Interviewer: The binder covers a largely hydrophobic surface of a bacterial polyisoprenoid-binding protein, spanning strands, a helix and neighbouring loops.

The target sequence is: MNWKIDPTHSEVTFGVRHMMVATVRGRFEAFDATIELDPQQPELATVTATVDVASLATGNADRDTHLRSTDFFDAEQYPTMTFVSQHVERDGAEALTIHGALTIRNITHQVALRGEFSGPVAHLAGGTAIGLSLAGEIDRELFGLTWNAPIEAGGVLIGKKVKIGIEADLIGAQQVSETAPAA

The starting minibinder is: GAELLISLFDQHTKTGSKRNAERIAARISREFEAANDSAKKEFLLYRIAWLKRQGLGHWAFELEEMARNL

Structure prediction before any mutation:
Amino acid sequence: MNWKIDPTHSEVTFGVRHMMVATVRGRFEAFDATIELDPQQPELATVTATVDVASLATGNADRDTHLRSTDFFDAEQYPTMTFVSQHVERDGAEALTIHGALTIRNITHQVALRGEFSGPVAHLAGGTAIGLSLAGEIDRELFGLTWNAPIEAGGVLIGKKVKIGIEADLIGAQQVSETAPAA
Amino acid sequence: GAELLISLFDQHTKTGSKRNAERIAARISREFEAANDSAKKEFLLYRIAWLKRQGLGHWAFELEEMARNL
Repeated sequence: MNWKIDPTHSEVTFGVRHMMVATVRGRFEAFDATIELDPQQPELATVTATVDVASLATGNADRDTHLRSTDFFDAEQYPTMTFVSQHVERDGAEALTIHGALTIRNITHQVALRGEFSGPVAHLAGGTAIGLSLAGEIDRELFGLTWNAPIEAGGVLIGKKVKIGIEADLIGAQQVSETAPAA
Repeated sequence: GAELLISLFDQHTKTGSKRNAERIAARISREFEAANDSAKKEFLLYRIAWLKRQGLGHWAFELEEMARNL
């Protein structure tokens, strides 16, 4: 059974330590995902997701431009990030871990996203919906995000660990009204 | 006040050792969390000024917000 992400009720977020004492938080405004899932056997699910890198927003336009530049994502050369699931573990009745390949800038590493699903439930517009709440963590330097400001020795200006948050509403194929935005 | 935090930050910016930089960064985080509000604010203002001198003022927003709330 195929599910489409509902972009108006979903979020892809990130957080990173800044100057050892603060956290910079951002989101990606444009993304898409294709999910194959049997709600009775969620551990057999497959997920393919794309995120439009240029859609990042951290609340400061000049910083967002810097993050899109060759110092960071280089969005002109590498416009999308992708995630392709490889293995899903069921950790409890509604708890799961999704292992998969994350690609940023053309560099691919395996990551784990942990969290919970909910549903299936009836949707007010008809059909069914599933909720998915996931969190993960990456070392940004493994993906070439290694900006070398004079103080970046050891990642102090911007921490190496990036926390990823995903809140997704998934709509069953019977709910055909919108295509999820391209990543 | 913030003298220890400022000294640790200055040492961090000058070390050539990644291991040493990580150790100092971890200590800055611990010392900041333990500091009183006056020391925290003084350190944040020092860090904001430092970022602006590096042409990195667009990265100071969260520090400015934190300092205003102390």

How do they meet?

Designer: The binder's helices surround target Met19, Met20 and Val21, while a binder loop reaches the target's helix. All structures and outcomes here are computed predictions, with no assay behind them.

Interviewer: Which binds more tightly, the H12F+T13L+E62Y mutant or the starting sequence?

Designer: The starting sequence, by a large predicted margin. Its His12 hydrogen-bonds to the backbone of target Ala153, Thr13 touches target Ile151, and Glu62 forms a salt bridge with target Arg63. The mutant has no reliable placement. Losing those polar links may matter, but the mutations can't be separated.

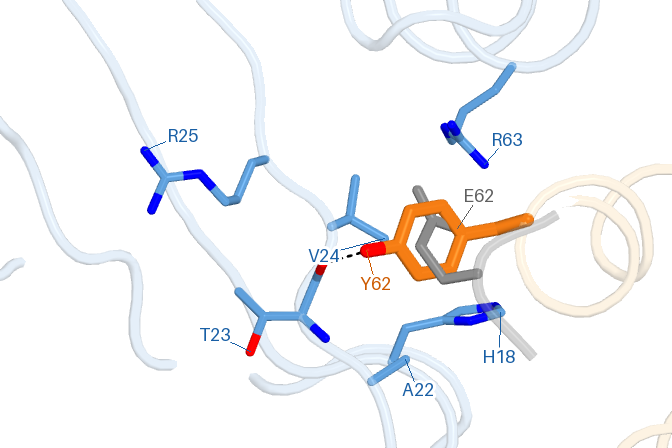
E62Y near target Val24 and Arg63, with the old side chain gray, the new one orange and target residues blue. These views use one predicted model apiece and draw its polar contacts as dashes; the text counts only contacts that most of the models share.

Interviewer: What's the likely effect of F43D+R47F?

Designer: Likely a large loss in binding. In the binder's third helix, Phe43 grazes target Val21 and Arg47 hydrogen-bonds to the backbone of target Met19. The mutant's position is uncertain, so I can only infer that a charge near valine, or a rigid ring near methionine, fits poorly.

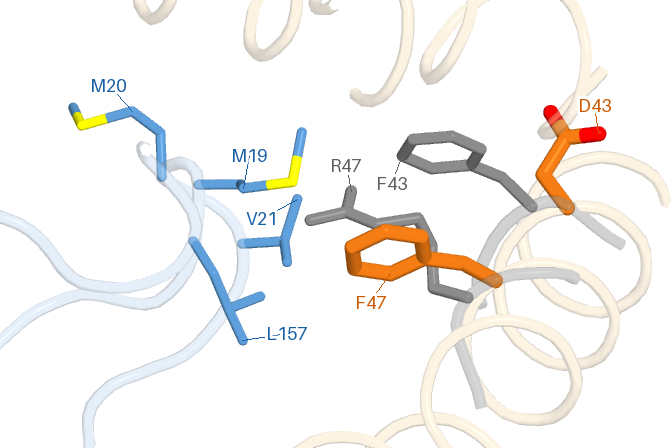
R47F and F43D beside target Met19, Met20 and Val21.

Interviewer: How does W59E+M66K affect recognition of the target?

Designer: Predicted recognition suffers greatly. Binder Trp59 nestles among target His18, Val24, Arg63, Leu67, Phe72 and Ile158, while binder Met66 covers target Val21 and Ala22. No dependable pose emerges, plausibly because both mutations put charges against nonpolar surfaces.

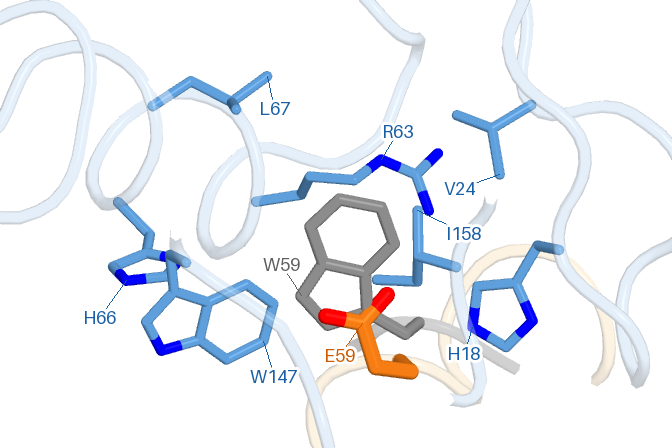
W59E among target His18, Val24, His66, Leu67 and Ile158.

Interviewer: Is the interaction likely to be reinforced by F43Y+R47A?

Designer: Yes, likely reinforced. Binder Tyr43 meets target Val21 more fully than phenylalanine does, while Ala47 gives up the hydrogen bond and only skims target Met19. Better packing or removal of a bulky charge could explain it. This mutant becomes the parent sequence, the one that new mutations build on.

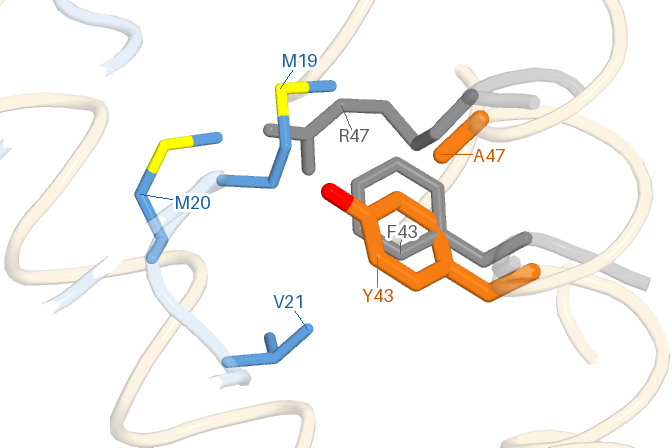
R47A and F43Y beside target Met19, Met20 and Val21.

Interviewer: What is the net effect of H12F+G16P+A47Q?

Designer: A predicted net gain, so all three carry forward. Binder Phe12 trades histidine's hydrogen bond, now to the backbone of target Val156, for contact with target Ile151, and loop residue Pro16 hardly reaches the target. Gln47 restores the bond to the backbone of target Met19 without arginine's charge, a plausible but unisolated contribution.

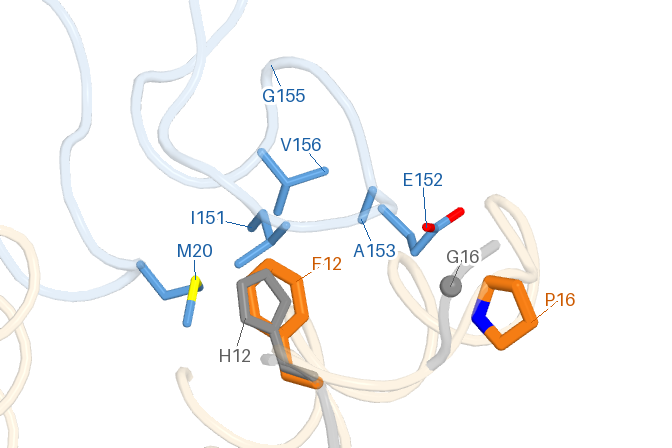
H12F and G16P near target Met20, Ile151 and Val156.

Interviewer: Which binds more tightly, H58E+W59Y or the parent sequence?

Designer: The parent sequence is predicted to, by far. Binder His58 lies along target Asp62, Arg63 and His66, whereas Glu58 finds no lasting partner. Tyr59 reaches target His18, Trp147 and Ile158 but loses Val24, Leu67, Phe72 and tryptophan's hydrogen bonds. Its smaller ring may underfill the site.

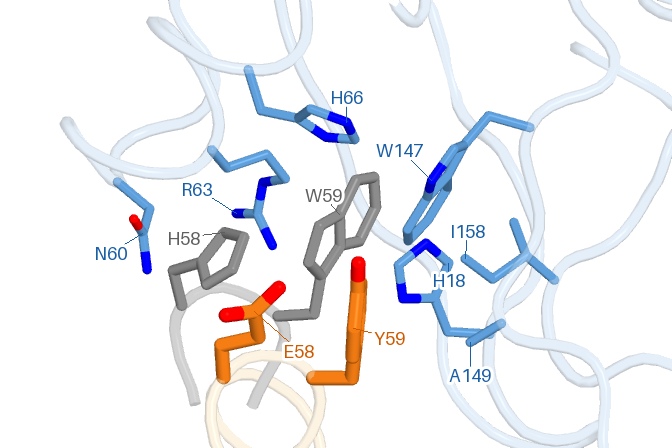
W59Y and H58E near target His18, Arg63, His66 and Trp147.

Interviewer: What's the likely effect of T15E+Y43F?

Designer: Likely a gain, and both join the parent sequence. In the binder's first loop, Thr15 only brushes the target, whereas Glu15 makes a backbone-to-backbone hydrogen bond with target Gly154. That suggests a change in loop position, rather than a direct role for the charge. Phe43, like the tyrosine by now, just grazes target Val21.

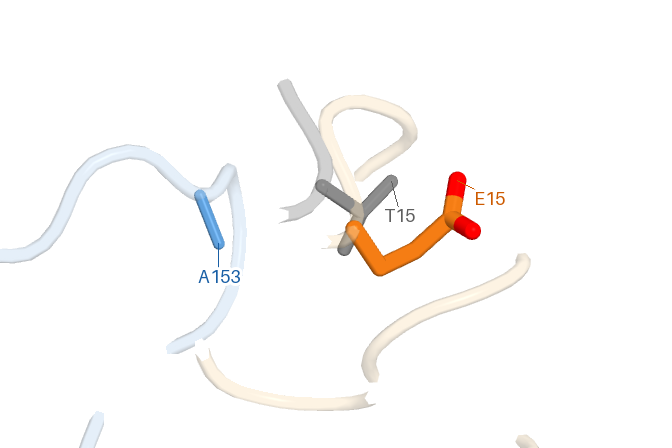
T15E beside target Ala153.

Interviewer: What does I28L+L44M+E62S do to recognition?

Designer: It suffers badly in the prediction. Binder Leu28 still meets target Met20, and Met44 loses a faint touch on target Val21. Ser62 hydrogen-bonds to target Arg63 but gives up the salt bridge and the contact with target Val24, making it my main suspect.

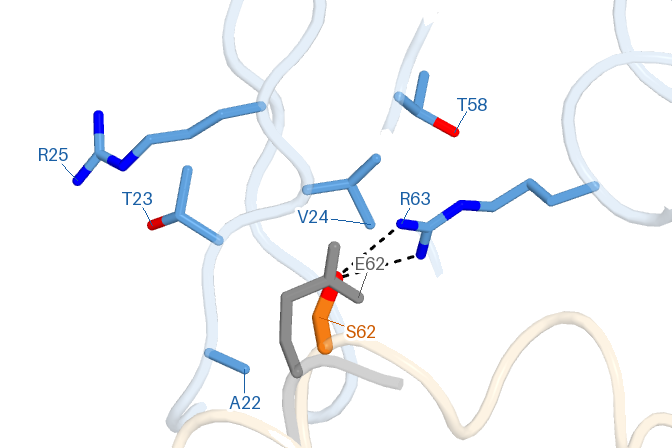
E62S near target Val24, Arg25 and Arg63.

Interviewer: Is the interaction likely to be reinforced by F12I+L44I+E62R?

Designer: No, likely undermined severely. Binder Ile12 keeps target Met20 and Val156 but loses Gly155 and Leu157, and Ile44 has no consistent contact. Arg62 replaces the salt bridge with a positive charge near target Arg25, where repulsion is expected. Binder Glu15's backbone bond also disappears.

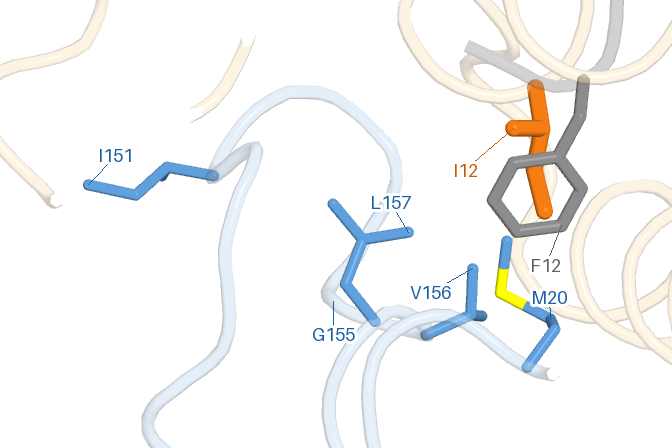
F12I near target Met20, Val156 and Leu157.

Interviewer: What is the net effect of L56M+W59I?

Designer: A large predicted loss. Binder Leu56 rests against target Trp147 and Ala149, while Met56 only skims nearby residues. Ile59 touches target Leu157 in place of tryptophan's whole site, and binder His58 loses contacts too. Hydrophobicity alone appears insufficient for this loop.

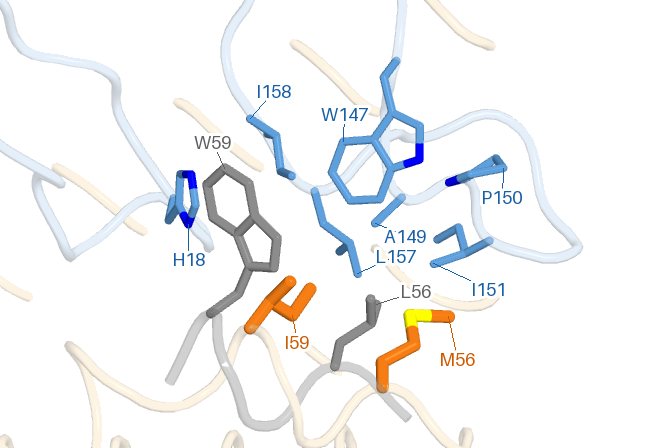
W59I and L56M near target His18, Trp147 and Leu157.

Interviewer: Which binds more tightly, F12H+P16G or the parent sequence?

Designer: Neither; they look equivalent in the prediction, so the parent sequence stays. Binder His12 covers the same residues as phenylalanine and hydrogen-bonds to the backbone of target Val156, while Gly16 remains peripheral. Since undoing these mutations costs little, Gln47 probably explains the gain they arrived with.

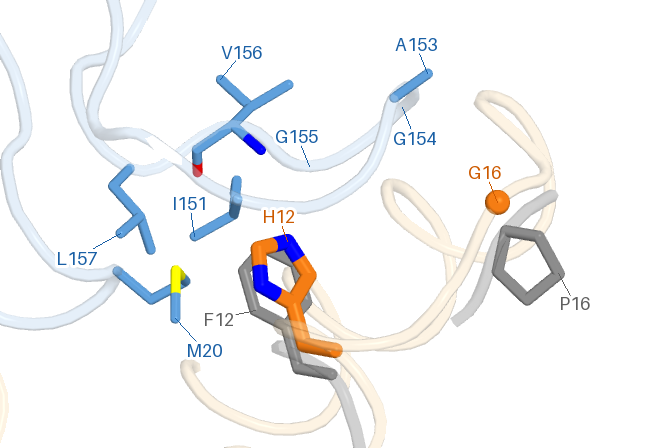
F12H and P16G near target Met20, Gly154 and Val156.

Interviewer: What's the likely effect of T13L+P16K?

Designer: Likely no real change. Both binder positions start at the fringe of the interface. Leu13 gains contact with target Ile151, and Lys16 forms a salt bridge with target Glu152. Perhaps these contacts are too exposed to water to add much; neither mutation is kept.

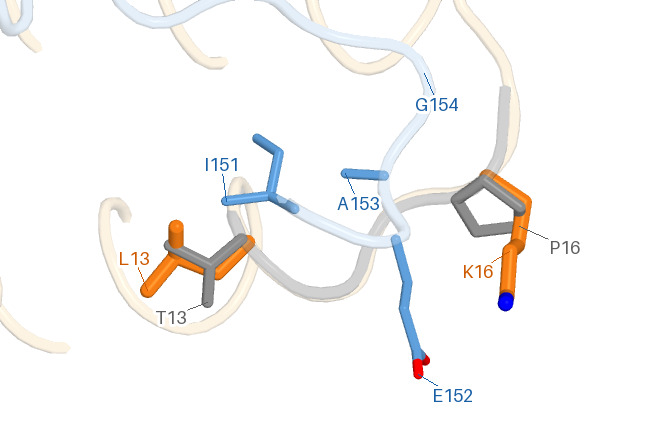
T13L and P16K near target Ile151 and Glu152.

Interviewer: How does T13A+F32Y affect recognition?

Designer: Predicted recognition is essentially the same, leaving the parent sequence in place. Binder Ala13 skims the target loop as threonine does, and Tyr32 in the second helix preserves phenylalanine's contact with target Val21. The added hydroxyl seems tolerated.

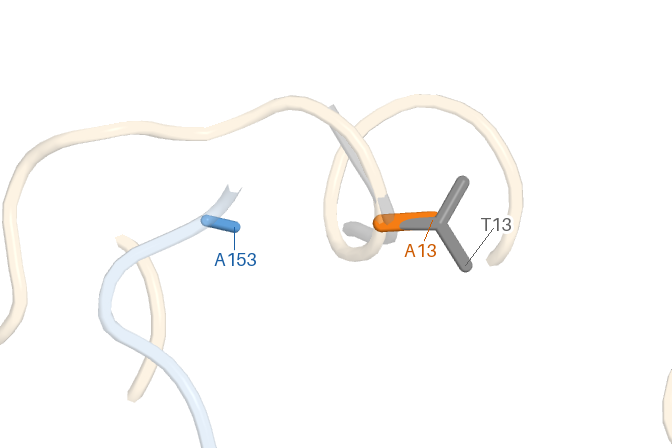
T13A beside target Ala153.

Interviewer: Is the interaction likely to be reinforced by E15K+E62L?

Designer: No, likely weakened greatly. Binder Lys15 touches target Glu152 but lacks the backbone bond to target Gly154. Leu62 leaves target Val24 and Arg63 for His18 and Ala22. The new contacts apparently can't replace the lost polar links.

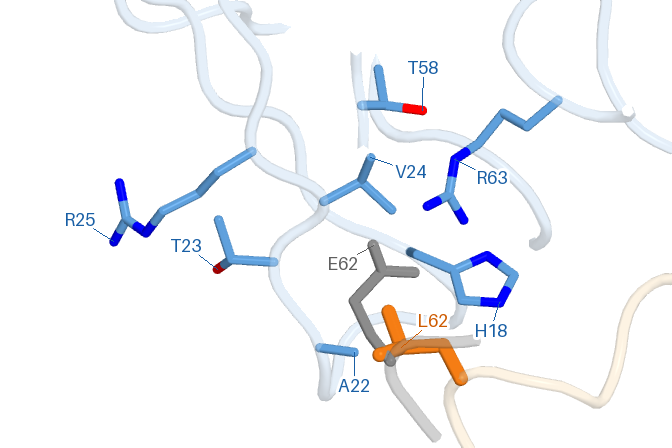
E62L near target His18, Ala22, Val24 and Arg63.

Interviewer: What is the net effect of K18P+E62D?

Designer: No net effect is predicted, so neither is adopted. Binder Pro18 removes a positive charge near target Lys160 and touches target Gly154. Asp62, though shorter than glutamate, keeps both target Val24 and the salt bridge to Arg63. That supports negative charge as the important feature there.

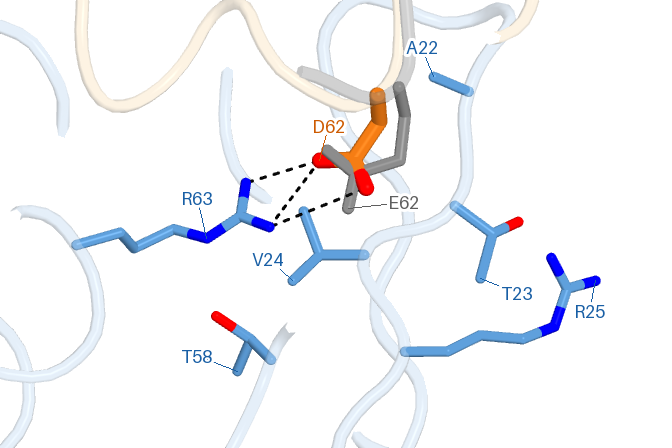
E62D near target Val24, Arg25 and Arg63.

Interviewer: Which binds more tightly, Q47N+L56D or the parent sequence?

Designer: The parent sequence, as modelled. Binder Asn47 still touches target Met19 but loses the backbone hydrogen bond, presumably through shorter reach. Asp56 loses target Ala149 and puts a charge against target Trp147. Either could account for the drop.

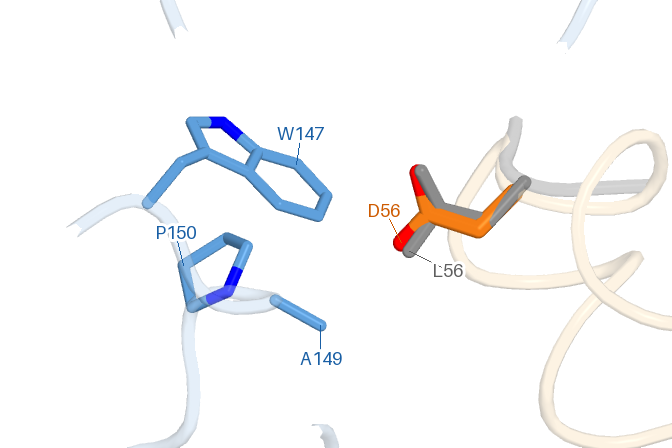
L56D beside target Trp147, Ala149 and Pro150.

Interviewer: What's the likely effect of F12M+L63R?

Designer: Likely a large loss. Binder Met12 loses target Gly155 and Val156. Binder Leu63 lies against target Met19, and its arginine replacement adds hydrogen bonds to target His18 and Met19, while binder Trp59 loses its backbone bond to His18. Burying a charge may cost more than those bonds repay.

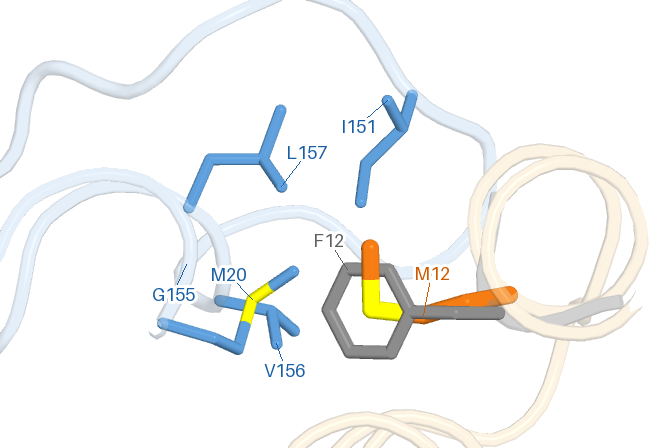
F12M near target Met20, Val156 and Leu157.

Interviewer: What does K14R+I28V do to recognition?

Designer: It looks essentially the same in the prediction. Binder Arg14, like lysine, only brushes the target around Ala153, and Val28 retains isoleucine's contact with target Met20. These conservative mutations are not kept.

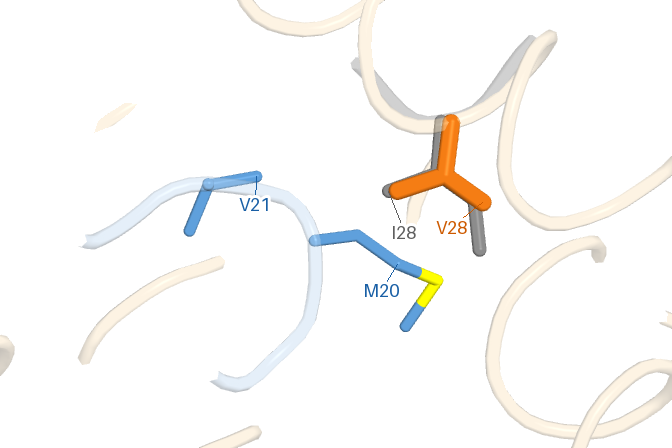
I28V beside target Met20 and Val21.

Interviewer: Which design comes out best overall?

Designer: The one carrying H12F+T15E+G16P+R47Q relative to the start. It is predicted to bind far better, with a confidently modelled interface.

Its sequence is: GAELLISLFDQFTKEPSKRNAERIAARISREFEAANDSAKKEFLLYQIAWLKRQGLGHWAFELEEMARNL

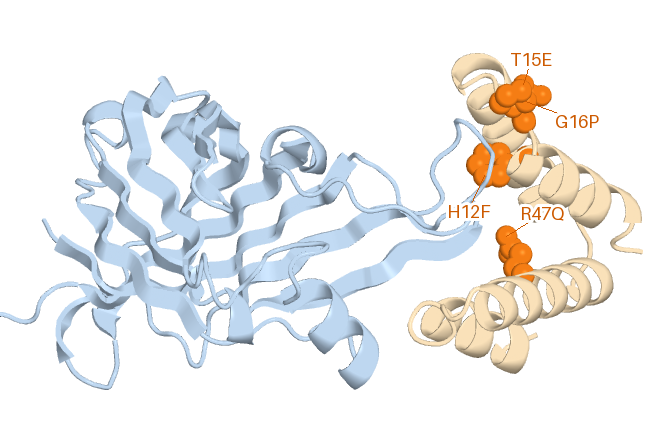
The final complex, with the target pale blue, the binder pale orange and side chains that differ from the start as orange spheres.

Interviewer: So what does this target want from a binder?

Designer: The predictions favor hydrophobic cover for target Met19, Met20 and Val21, supplied by binder Phe9, Ile28, Phe32, Leu51 and Leu63. In the binder's loop, they favor Trp59 for its broad contacts and hydrogen bonds, His58 against the target's helix, and Leu56 against target Trp147.

They also favor an acid at binder position 62 facing target Arg63, glutamine at 47 reaching the backbone of target Met19, and a flat ring, phenylalanine or histidine, at 12. Glu15 accompanies a backbone bond to target Gly154, while binder positions 13, 14 and 16 look tolerant.

The predictions disfavor shrinking Trp59, removing the acid at 62, and placing charges on nonpolar patches. Every mutant combines mutations, so these preferences for individual positions remain inferences.